The target is thioredoxin from Nocardia: MSGTLKDVTGASFEREIERSERPVLVLFWAAWDGWAEYQAVLGEVVAGYRGKVDGCRINADEHADTAAKCGVRALPTLVLFDRGVWVAQKPGVRTKEQLIAFIDQHL

The starting binder is a nanobody (VHH): QVQLQESGGGLVQAGGSLRLSCAVSGITVSEYLMYWYRQAPGKQRELVAIINTAGKKSYADSAKGRFTISRDNTKNTVYLQMDNLKPEDTAVYYCNAEDVYDDYWGQGTQVTVSS

The two are predicted to dock like this:
């Protein structure tokens, strides 16, 4: 079932992403990026990977240092980490089908 | 206008090395996601390597341990060092620059690895 993506901060980044034993799909976002519907689509997609891929979001305005360290310059941007290792990212809004293809390509 | 120009391809014997270059104008390479892709005849284009704006790198399984992506910001150029080349590395190699709104491609450079 689709739902709200978990909020991760600069303070919780190590615990939630770097120390995760599963792939984590991270949405970097800001209130001004205009893509609230994208978060719902992403939540639905991640729900289809329950037990295989975790999903979260990081507010890049509030955590700009974290976004910069991950190589995120523009919003919205998805970043895929696998067991703490940066694997890939996709800037911009993607369709549900594109999101599924992106995840599957990097598992 | 934005231009991505690949060079450095050619014919090499198996076990050899090549260094591909992607010289870029019209954008700053350190501000974009930079990729190398390749496409062999009759196959789909496949990802080879990525470098992001923070310098994080990732490689396809077929390239790990043999290929290295790098970036020279002073020359505005991205490189792919290819070592221990195999006949299955034969393909046209493409440079790609991506951000939220832009998706720029070079015309490609041919790499042919003879057995």
């Amino acid at each position: 079932m689709s739902g709200t993506l978990k909020d991760v901060t600069g303070a919780s980044f190590e615990r939630e992403i770097e120390r995760s034993e599963r792939p984590v799909l991270v949405l970097f976002w800001a209130a001004w990026d205009g893509w609230a519907e994208y978060q719902a689509v992403l939540g639905e997609v991640v729900a289809g990977y329950r037990g295989k891929v975790d999903g979260c979001r990081i507010n890049a305005d509030e955590h700009a240092d974290t976004a910069a360290k991950c190589g995120v310059r523009a919003l919205p941007t998805l970043v895929l980490f696998d067991r703490g290792v940066w694997v890939a990212q996709k800037p911009g809004v993607r369709t549900k089908e594109q999101l599924i293809a992106f995840i599957d390509q990097h598992l | 206008q934005v231009q991505l120009q690949e060079s450095g391809g050619g014919l090499v014997q198996a076990g050899g090395s090549l260094r591909l270059s992607c010289a870029v104008s019209g954008i700053t390479v350190s501000e974009y996601l930079m990729y190398w892709y390749r496409q062999a005849p009759g196959k789909q284009r496949e990802l080879v390597a990525i470098i992001n704006t923070a310098g994080k790198k990732s490689y396809a399984d077929s390239a790990k341990g043999r290929f290295t992506i790098s970036r020279d910001n002073t020359k505005n150029t991205v490189y792919l060092q290819m070592d221990n080349l195999k006949p299955e590395d034969t393909a046209v190699y493409y440079c790609n620059a991506e951000d939220v709104y832009d998706d720029y491609w070079g015309q490609g450079t041919q790499v042919t690895v003879s057995s």

The site spans target strand residues W86 to P91, loop residues G71, R73, A74 and G92 to R94, and helical residues A68 to C70, Q105 and H106. Numbering is sequential along each chain, with no antibody scheme. All structures and outcomes here are a model's predictions, plausible but untested by experiment.

At the start, the binder's I50, N52, K56 and S58 in CDR2 surround target W86. Binder N52 hydrogen-bonds to target Q89 and the C70 backbone, and binder S58 to the target's V87 backbone. In CDR1, E31 meets target R73, while L33 lies against target Q89 and P91. In CDR3, E98 forms salt bridges with target K90 and R94, and V100 covers target A74, P91 and G92. Each candidate is made from, and compared with, the best design so far, the incumbent.

Problem: What does Y35H/D99I, spanning CDR1 and CDR3, do?

Solution: It is predicted to be severely damaging. Binder Y35 only grazes target Q89 and K90, as D99 does target P91, yet the candidate cannot be placed reliably. Such faint contacts do not explain the loss.

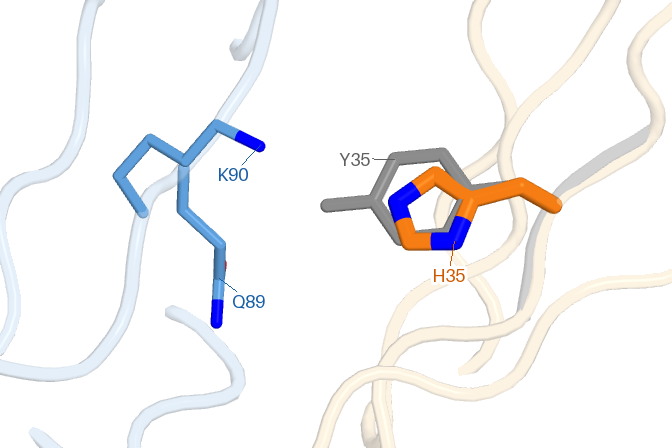
Y35H overlaid on the incumbent's pose near target Q89 and K90, with the old side chain gray, the new one orange and target residues blue. The close-ups each come from a single predicted structure, whose polar contacts are dashed; a bond that most other predictions lack is treated as absent in the text.

Problem: How does I50R/A54F fare in CDR2?

Solution: It underperforms badly in silico, with no dependable binding mode. Binder I50 rests on target W86 and A88, while A54 skims target A68 to G71. A charge in the hydrophobic contact or a bulky ring at 54 could be responsible.

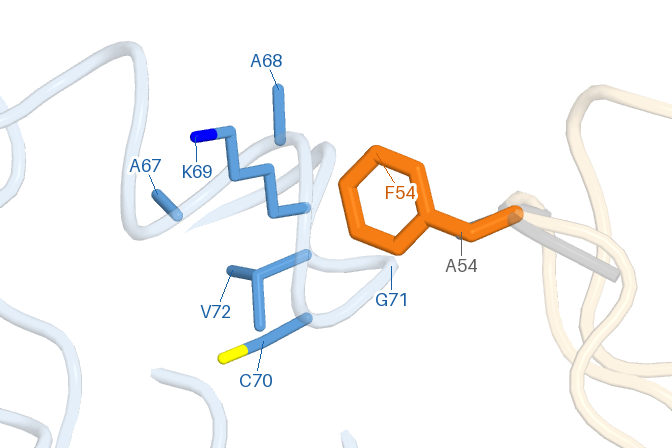
A54F overlaid on the incumbent's pose beside target A67 to V72.

Problem: What follows from T53L/V100L, a leucine each in CDR2 and CDR3?

Solution: The pair is expected to enhance affinity and becomes the incumbent. Binder L53 trades threonine's hydrogen bond to the target G71 backbone for packing on G71, and still meets target R73. Binder L100 keeps target A74 and P91 but loses G92. Added nonpolar surface may outweigh the lost bond, though neither substitution is tested alone.

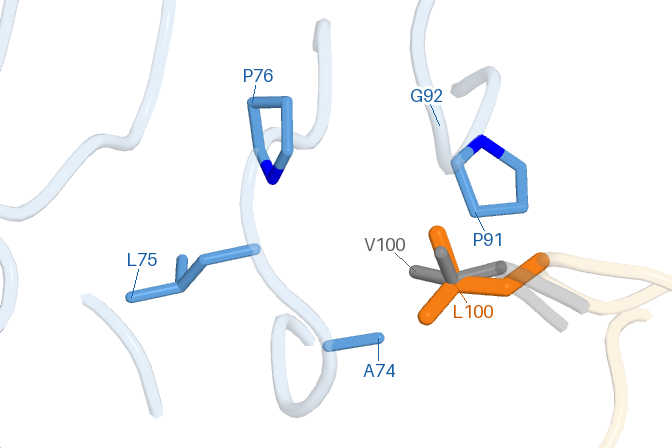
V100L with target A74, L75, P76, P91 and G92.

Problem: Does removing two charges through K56N/D99F help or hurt?

Solution: It is predicted to be advantageous, and both substitutions carry forward. Binder N56 stays on target W86. Where D99 hardly reaches target P91, F99 lies against R73, A74 and P91, plausibly because an aromatic ring suits arginine's flat end and proline's ring. The binder's L100 backbone gains a hydrogen bond to target R94, and its Y101 gains one to the target V93 backbone. Meanwhile, binder E31 loses its packing and salt bridge with target R73, and E98 its bridge to target R94.

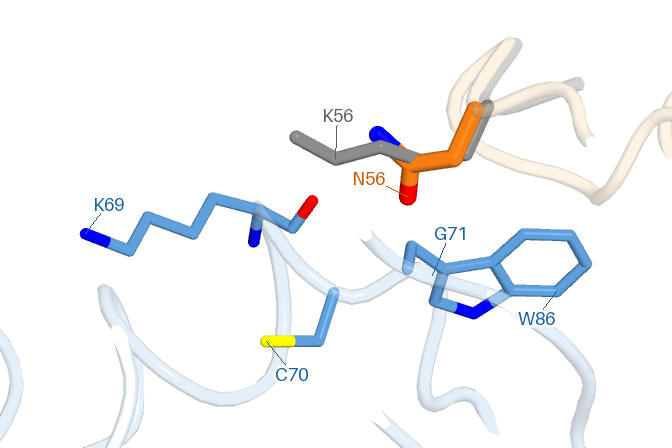
K56N with target K69, C70, G71 and W86.

Problem: What about S30Y/N52V/K57I, across CDR1 and CDR2?

Solution: Affinity is expected to fall sharply, and no trustworthy complex emerges. Binder S30 and K57 only brush target R73 and W86, respectively. That makes N52V the likeliest cause, since valine's side chain cannot hydrogen-bond to target C70 or Q89.

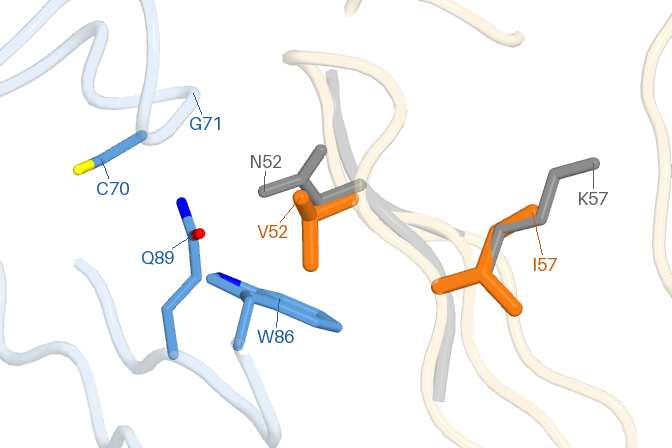
N52V/K57I overlaid on the incumbent's pose near target C70, G71, W86 and Q89.

Problem: How does A54S/F99L/L100I compare with the incumbent?

Solution: It underperforms by a wide margin in silico. Binder S54 adds hydrogen bonds to the target A68 and G71 backbones, I100 and L53 pick up target G92 and G71, and E98 regains target R94. However, L99 retains only a trace of the ring's contacts, at target P91, and CDR3's hydrogen bonds to target R94 and V93 disappear. These losses seem to outweigh the gains.

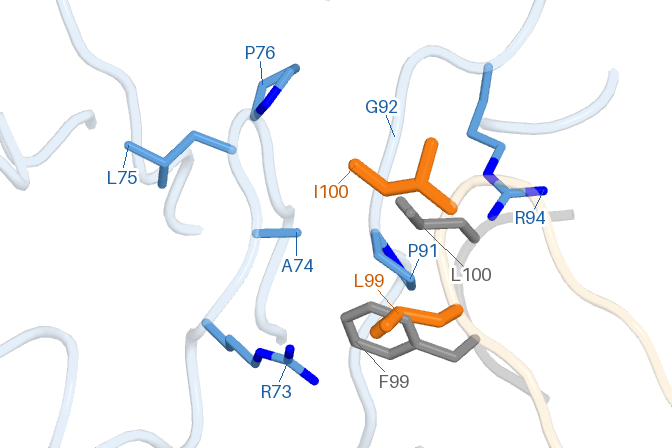
F99L/L100I with target R73 to P76, P91, G92 and R94.

Problem: Where does N52L/N56S, within CDR2, leave the design?

Solution: The pair is predicted to be highly damaging, leaving the binder's position uncertain. Both asparagines touch target W86 in the incumbent. Leucine resembles N52 in size but lacks the amide that bonds to target C70 and Q89, which may be the larger cost.

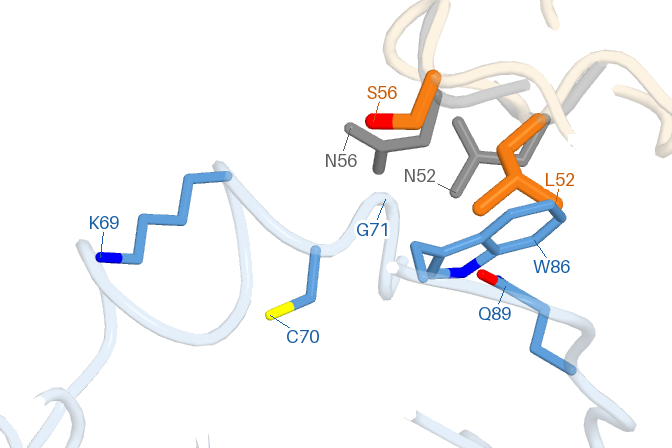
N52L/N56S overlaid on the incumbent's pose near target K69 to G71, W86 and Q89.

Problem: What happens when A54G/N56F/L100A shrinks two side chains and enlarges another?

Solution: This is expected to reduce affinity greatly, and the model settles on no clear arrangement. In the incumbent, A54 skirts the target's G71 region, N56 meets target W86, and L100 covers target A74 and P91. Alanine may leave that last patch bare, and glycine may loosen CDR2, but the effects cannot be separated.

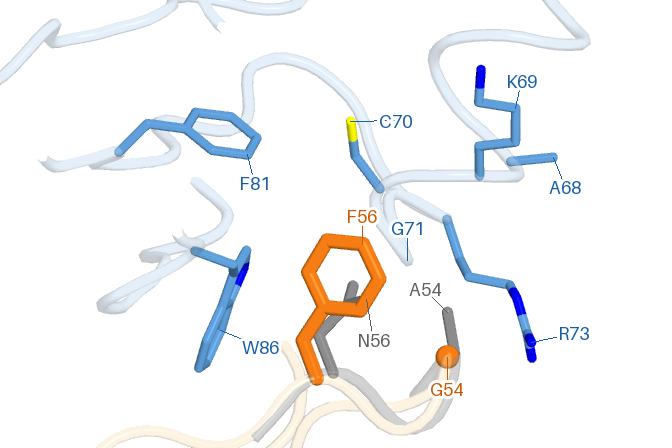
A54G/N56F with target A68 to G71, R73, F81 and W86.

Problem: What is the effect of N52D/E98P, in CDR2 and CDR3?

Solution: It is predicted to be very damaging, with no credible docking. Aspartate keeps the shape of binder N52 but cannot donate a hydrogen bond to the target C70 backbone. Proline removes the charge that binder E98 pairs with target K90 and may distort CDR3. Either could suffice.

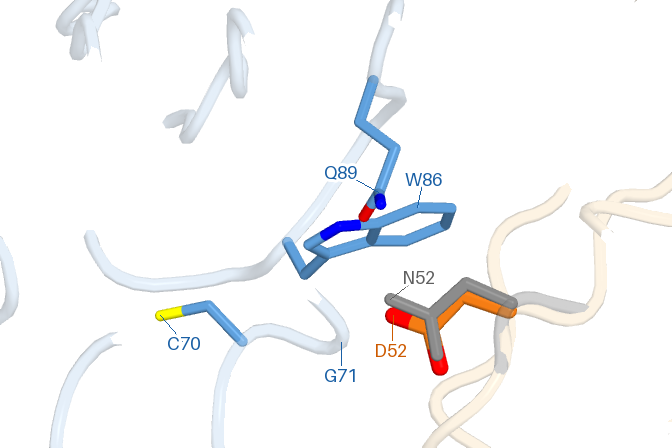
N52D overlaid on the incumbent's pose near target C70, G71, W86 and Q89.

Problem: How does L33A/L53I/F99I, one nonpolar exchange per CDR, perform?

Solution: In silico it underperforms heavily, and its placement is unresolved. Binder L33 lies on target Q89 and P91, L53 on target R73, and F99 on both R73 and P91 as well as A74. Shortening or reshaping these side chains probably undoes a fit that hydrophobicity alone cannot supply.

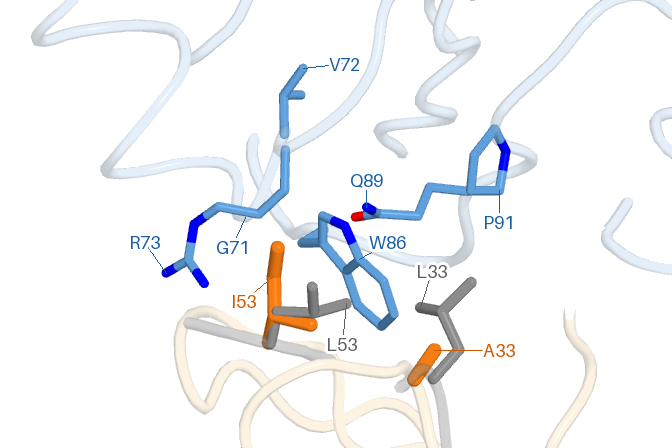
L33A/L53I overlaid on the incumbent's pose near target G71 to R73, W86, Q89 and P91.

Problem: What should we expect of A54V/N56F/L100V?

Solution: It outperforms the incumbent in silico and replaces it. Binder V54 sits against target G71, which alanine only skims. Binder F56 reaches target C70 as well as W86, a surface that plausibly suits an aromatic ring. The restored V100 gives up target A74 but keeps P91 and its own backbone bond to target R94. Binder E98 recovers its bridge to R94, while Y101 loses its bond to target V93. N56F also appears in A54G/N56F/L100A, so its partners at 54 and 100 evidently matter.

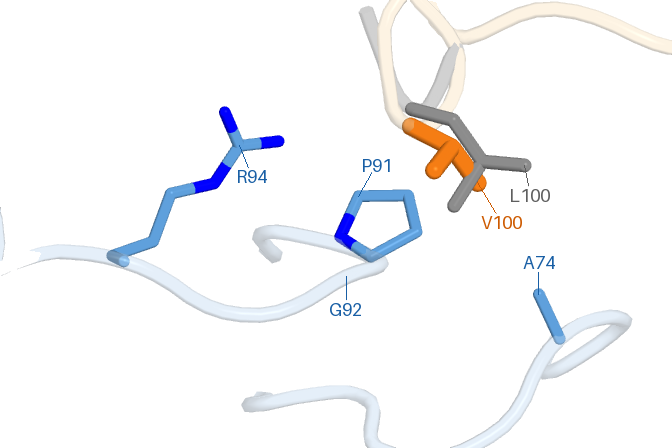
L100V with target A74, P91, G92 and R94.

Problem: What does L33G/I50Y/N52R bring to CDR1 and CDR2?

Solution: A steep drop in affinity is expected, without a reliable pose. Glycine removes the side chain that covers target Q89 and P91. Tyrosine and arginine may crowd target W86, where binder I50 and N52 fit, and disrupt the asparagine's hydrogen bonds.

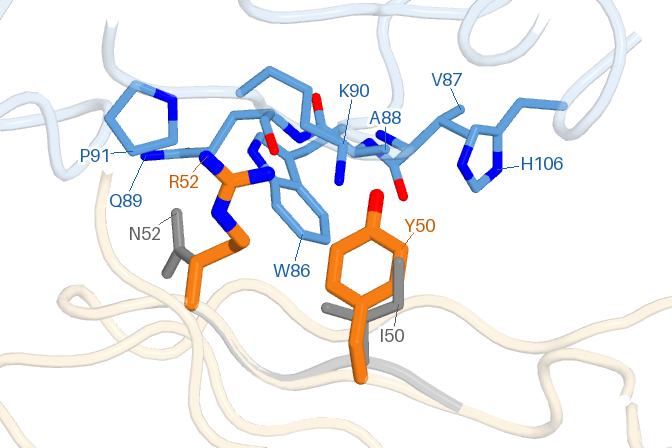
I50Y/N52R overlaid on the incumbent's pose near target W86 to P91 and H106.

Problem: What if two CDR2 neighbors trade places, as in L53V/V54L?

Solution: The swap is predicted to be strongly damaging. Binder V53 touches target G71 as well as R73, and L54 adds target K69 to G71. Yet binder N52 loses its bond to the target C70 backbone, and F99 loses target P91. The new packing may shift the binder away from more valuable contacts.

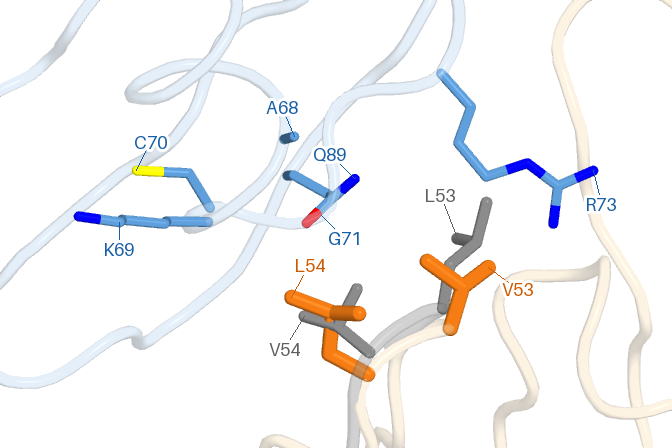
L53V/V54L with target A68 to G71, R73 and Q89.

Problem: How does the design respond to L33N/E98L, in CDR1 and CDR3?

Solution: It underperforms severely in silico and yields no convincing complex. Asparagine puts a polar group where binder L33 meets target Q89 and P91, and leucine cannot form the salt bridges of E98 with target K90 and R94. Both look like mismatches in polarity.

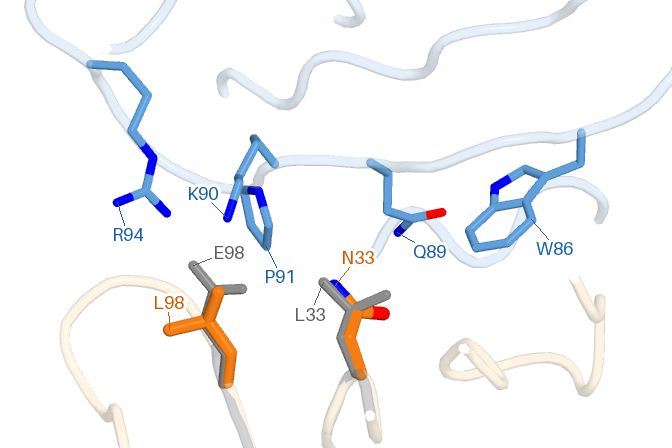
L33N/E98L overlaid on the incumbent's pose near target W86, Q89 to P91 and R94.

Problem: And I50G/V54K, both in CDR2?

Solution: This candidate is expected to reduce affinity substantially, and how it would sit is unclear. Glycine strips away the side chain on target W86 and A88. Lysine replaces the compact valine on target G71 and may be repelled by nearby target K69 and R73.

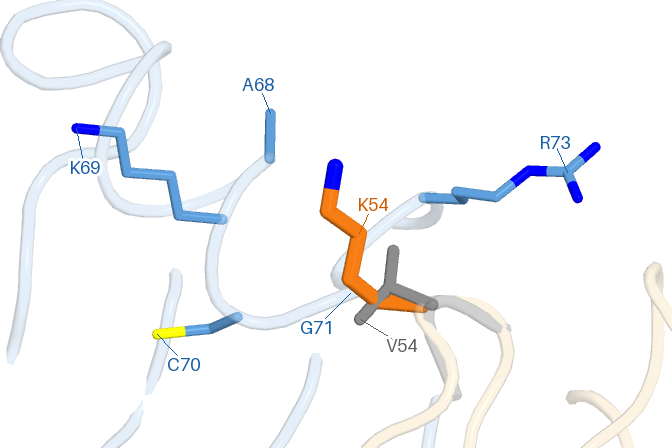
V54K with target A68 to G71 and R73.

Problem: What comes of F56K/V100A, in CDR2 and CDR3?

Solution: The predicted damage is large. Binder K56 keeps target W86 but loses C70. Binder A100 scarcely reaches target P91 and R94, losing the backbone hydrogen bond, and F99 also slips off P91. Thinner cover on both patches is a likely explanation.

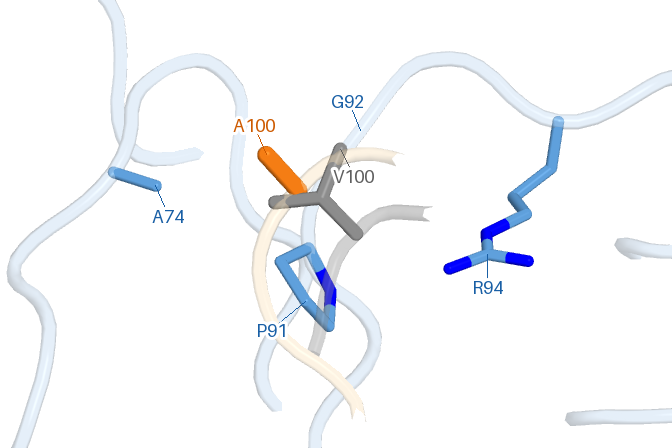
V100A with target A74, P91, G92 and R94.

Problem: How does L53N/K57W, in CDR2, measure up?

Solution: It falls far short of the incumbent in silico. Binder N53 touches target G71 and hydrogen-bonds to its backbone, but gives up leucine's contact with target R73. Binder W57, like the lysine, only grazes target W86. The lost R73 packing is the more visible cost, though it is not isolated.

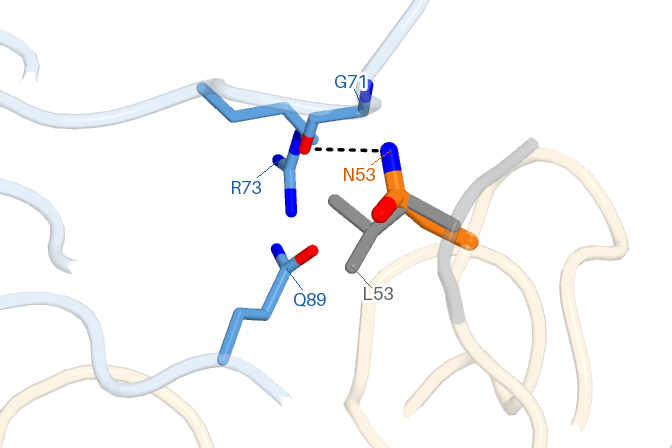
L53N with target G71, R73 and Q89.

The best design overall carries T53L/A54V/K56F/D99F, with position 100 back at valine. It far outperforms the start in silico, and its interface is modelled with confidence.

Its sequence is: QVQLQESGGGLVQAGGSLRLSCAVSGITVSEYLMYWYRQAPGKQRELVAIINLVGFKSYADSAKGRFTISRDNTKNTVYLQMDNLKPEDTAVYYCNAEFVYDDYWGQGTQVTVSS

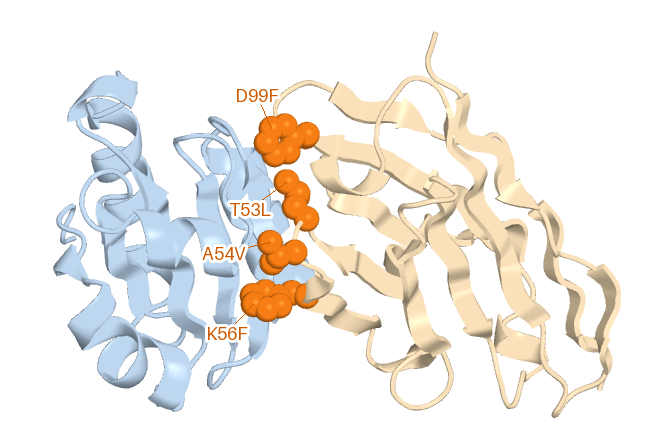
The whole final complex, with the target pale blue, the binder pale orange and the side chains of T53L/A54V/K56F/D99F as orange spheres.

What does this target want from a binder? Every candidate combines substitutions, so preferences at single positions are inferences. Around target W86, the predictions favor hydrophobic I50 and aromatic F56, with the N52 amide bonding to target C70 and Q89, and S58 bonding to the target V87 backbone. Along target G71 and R73, they favor leucine at 53 and a compact valine at 54, in that order. Around target P91, they favor L33, aromatic F99 and valine or leucine at 100, with acidic E98 facing target K90 and R94.

The predictions argue against replacing binder N52 or E98, shrinking L33 or I50, putting alanine at 100, placing a large residue at 54, or exchanging the ring at 99 for an aliphatic chain. Extra hydrogen bonds near target G71 do not appear to repay lost packing on target R73 and P91.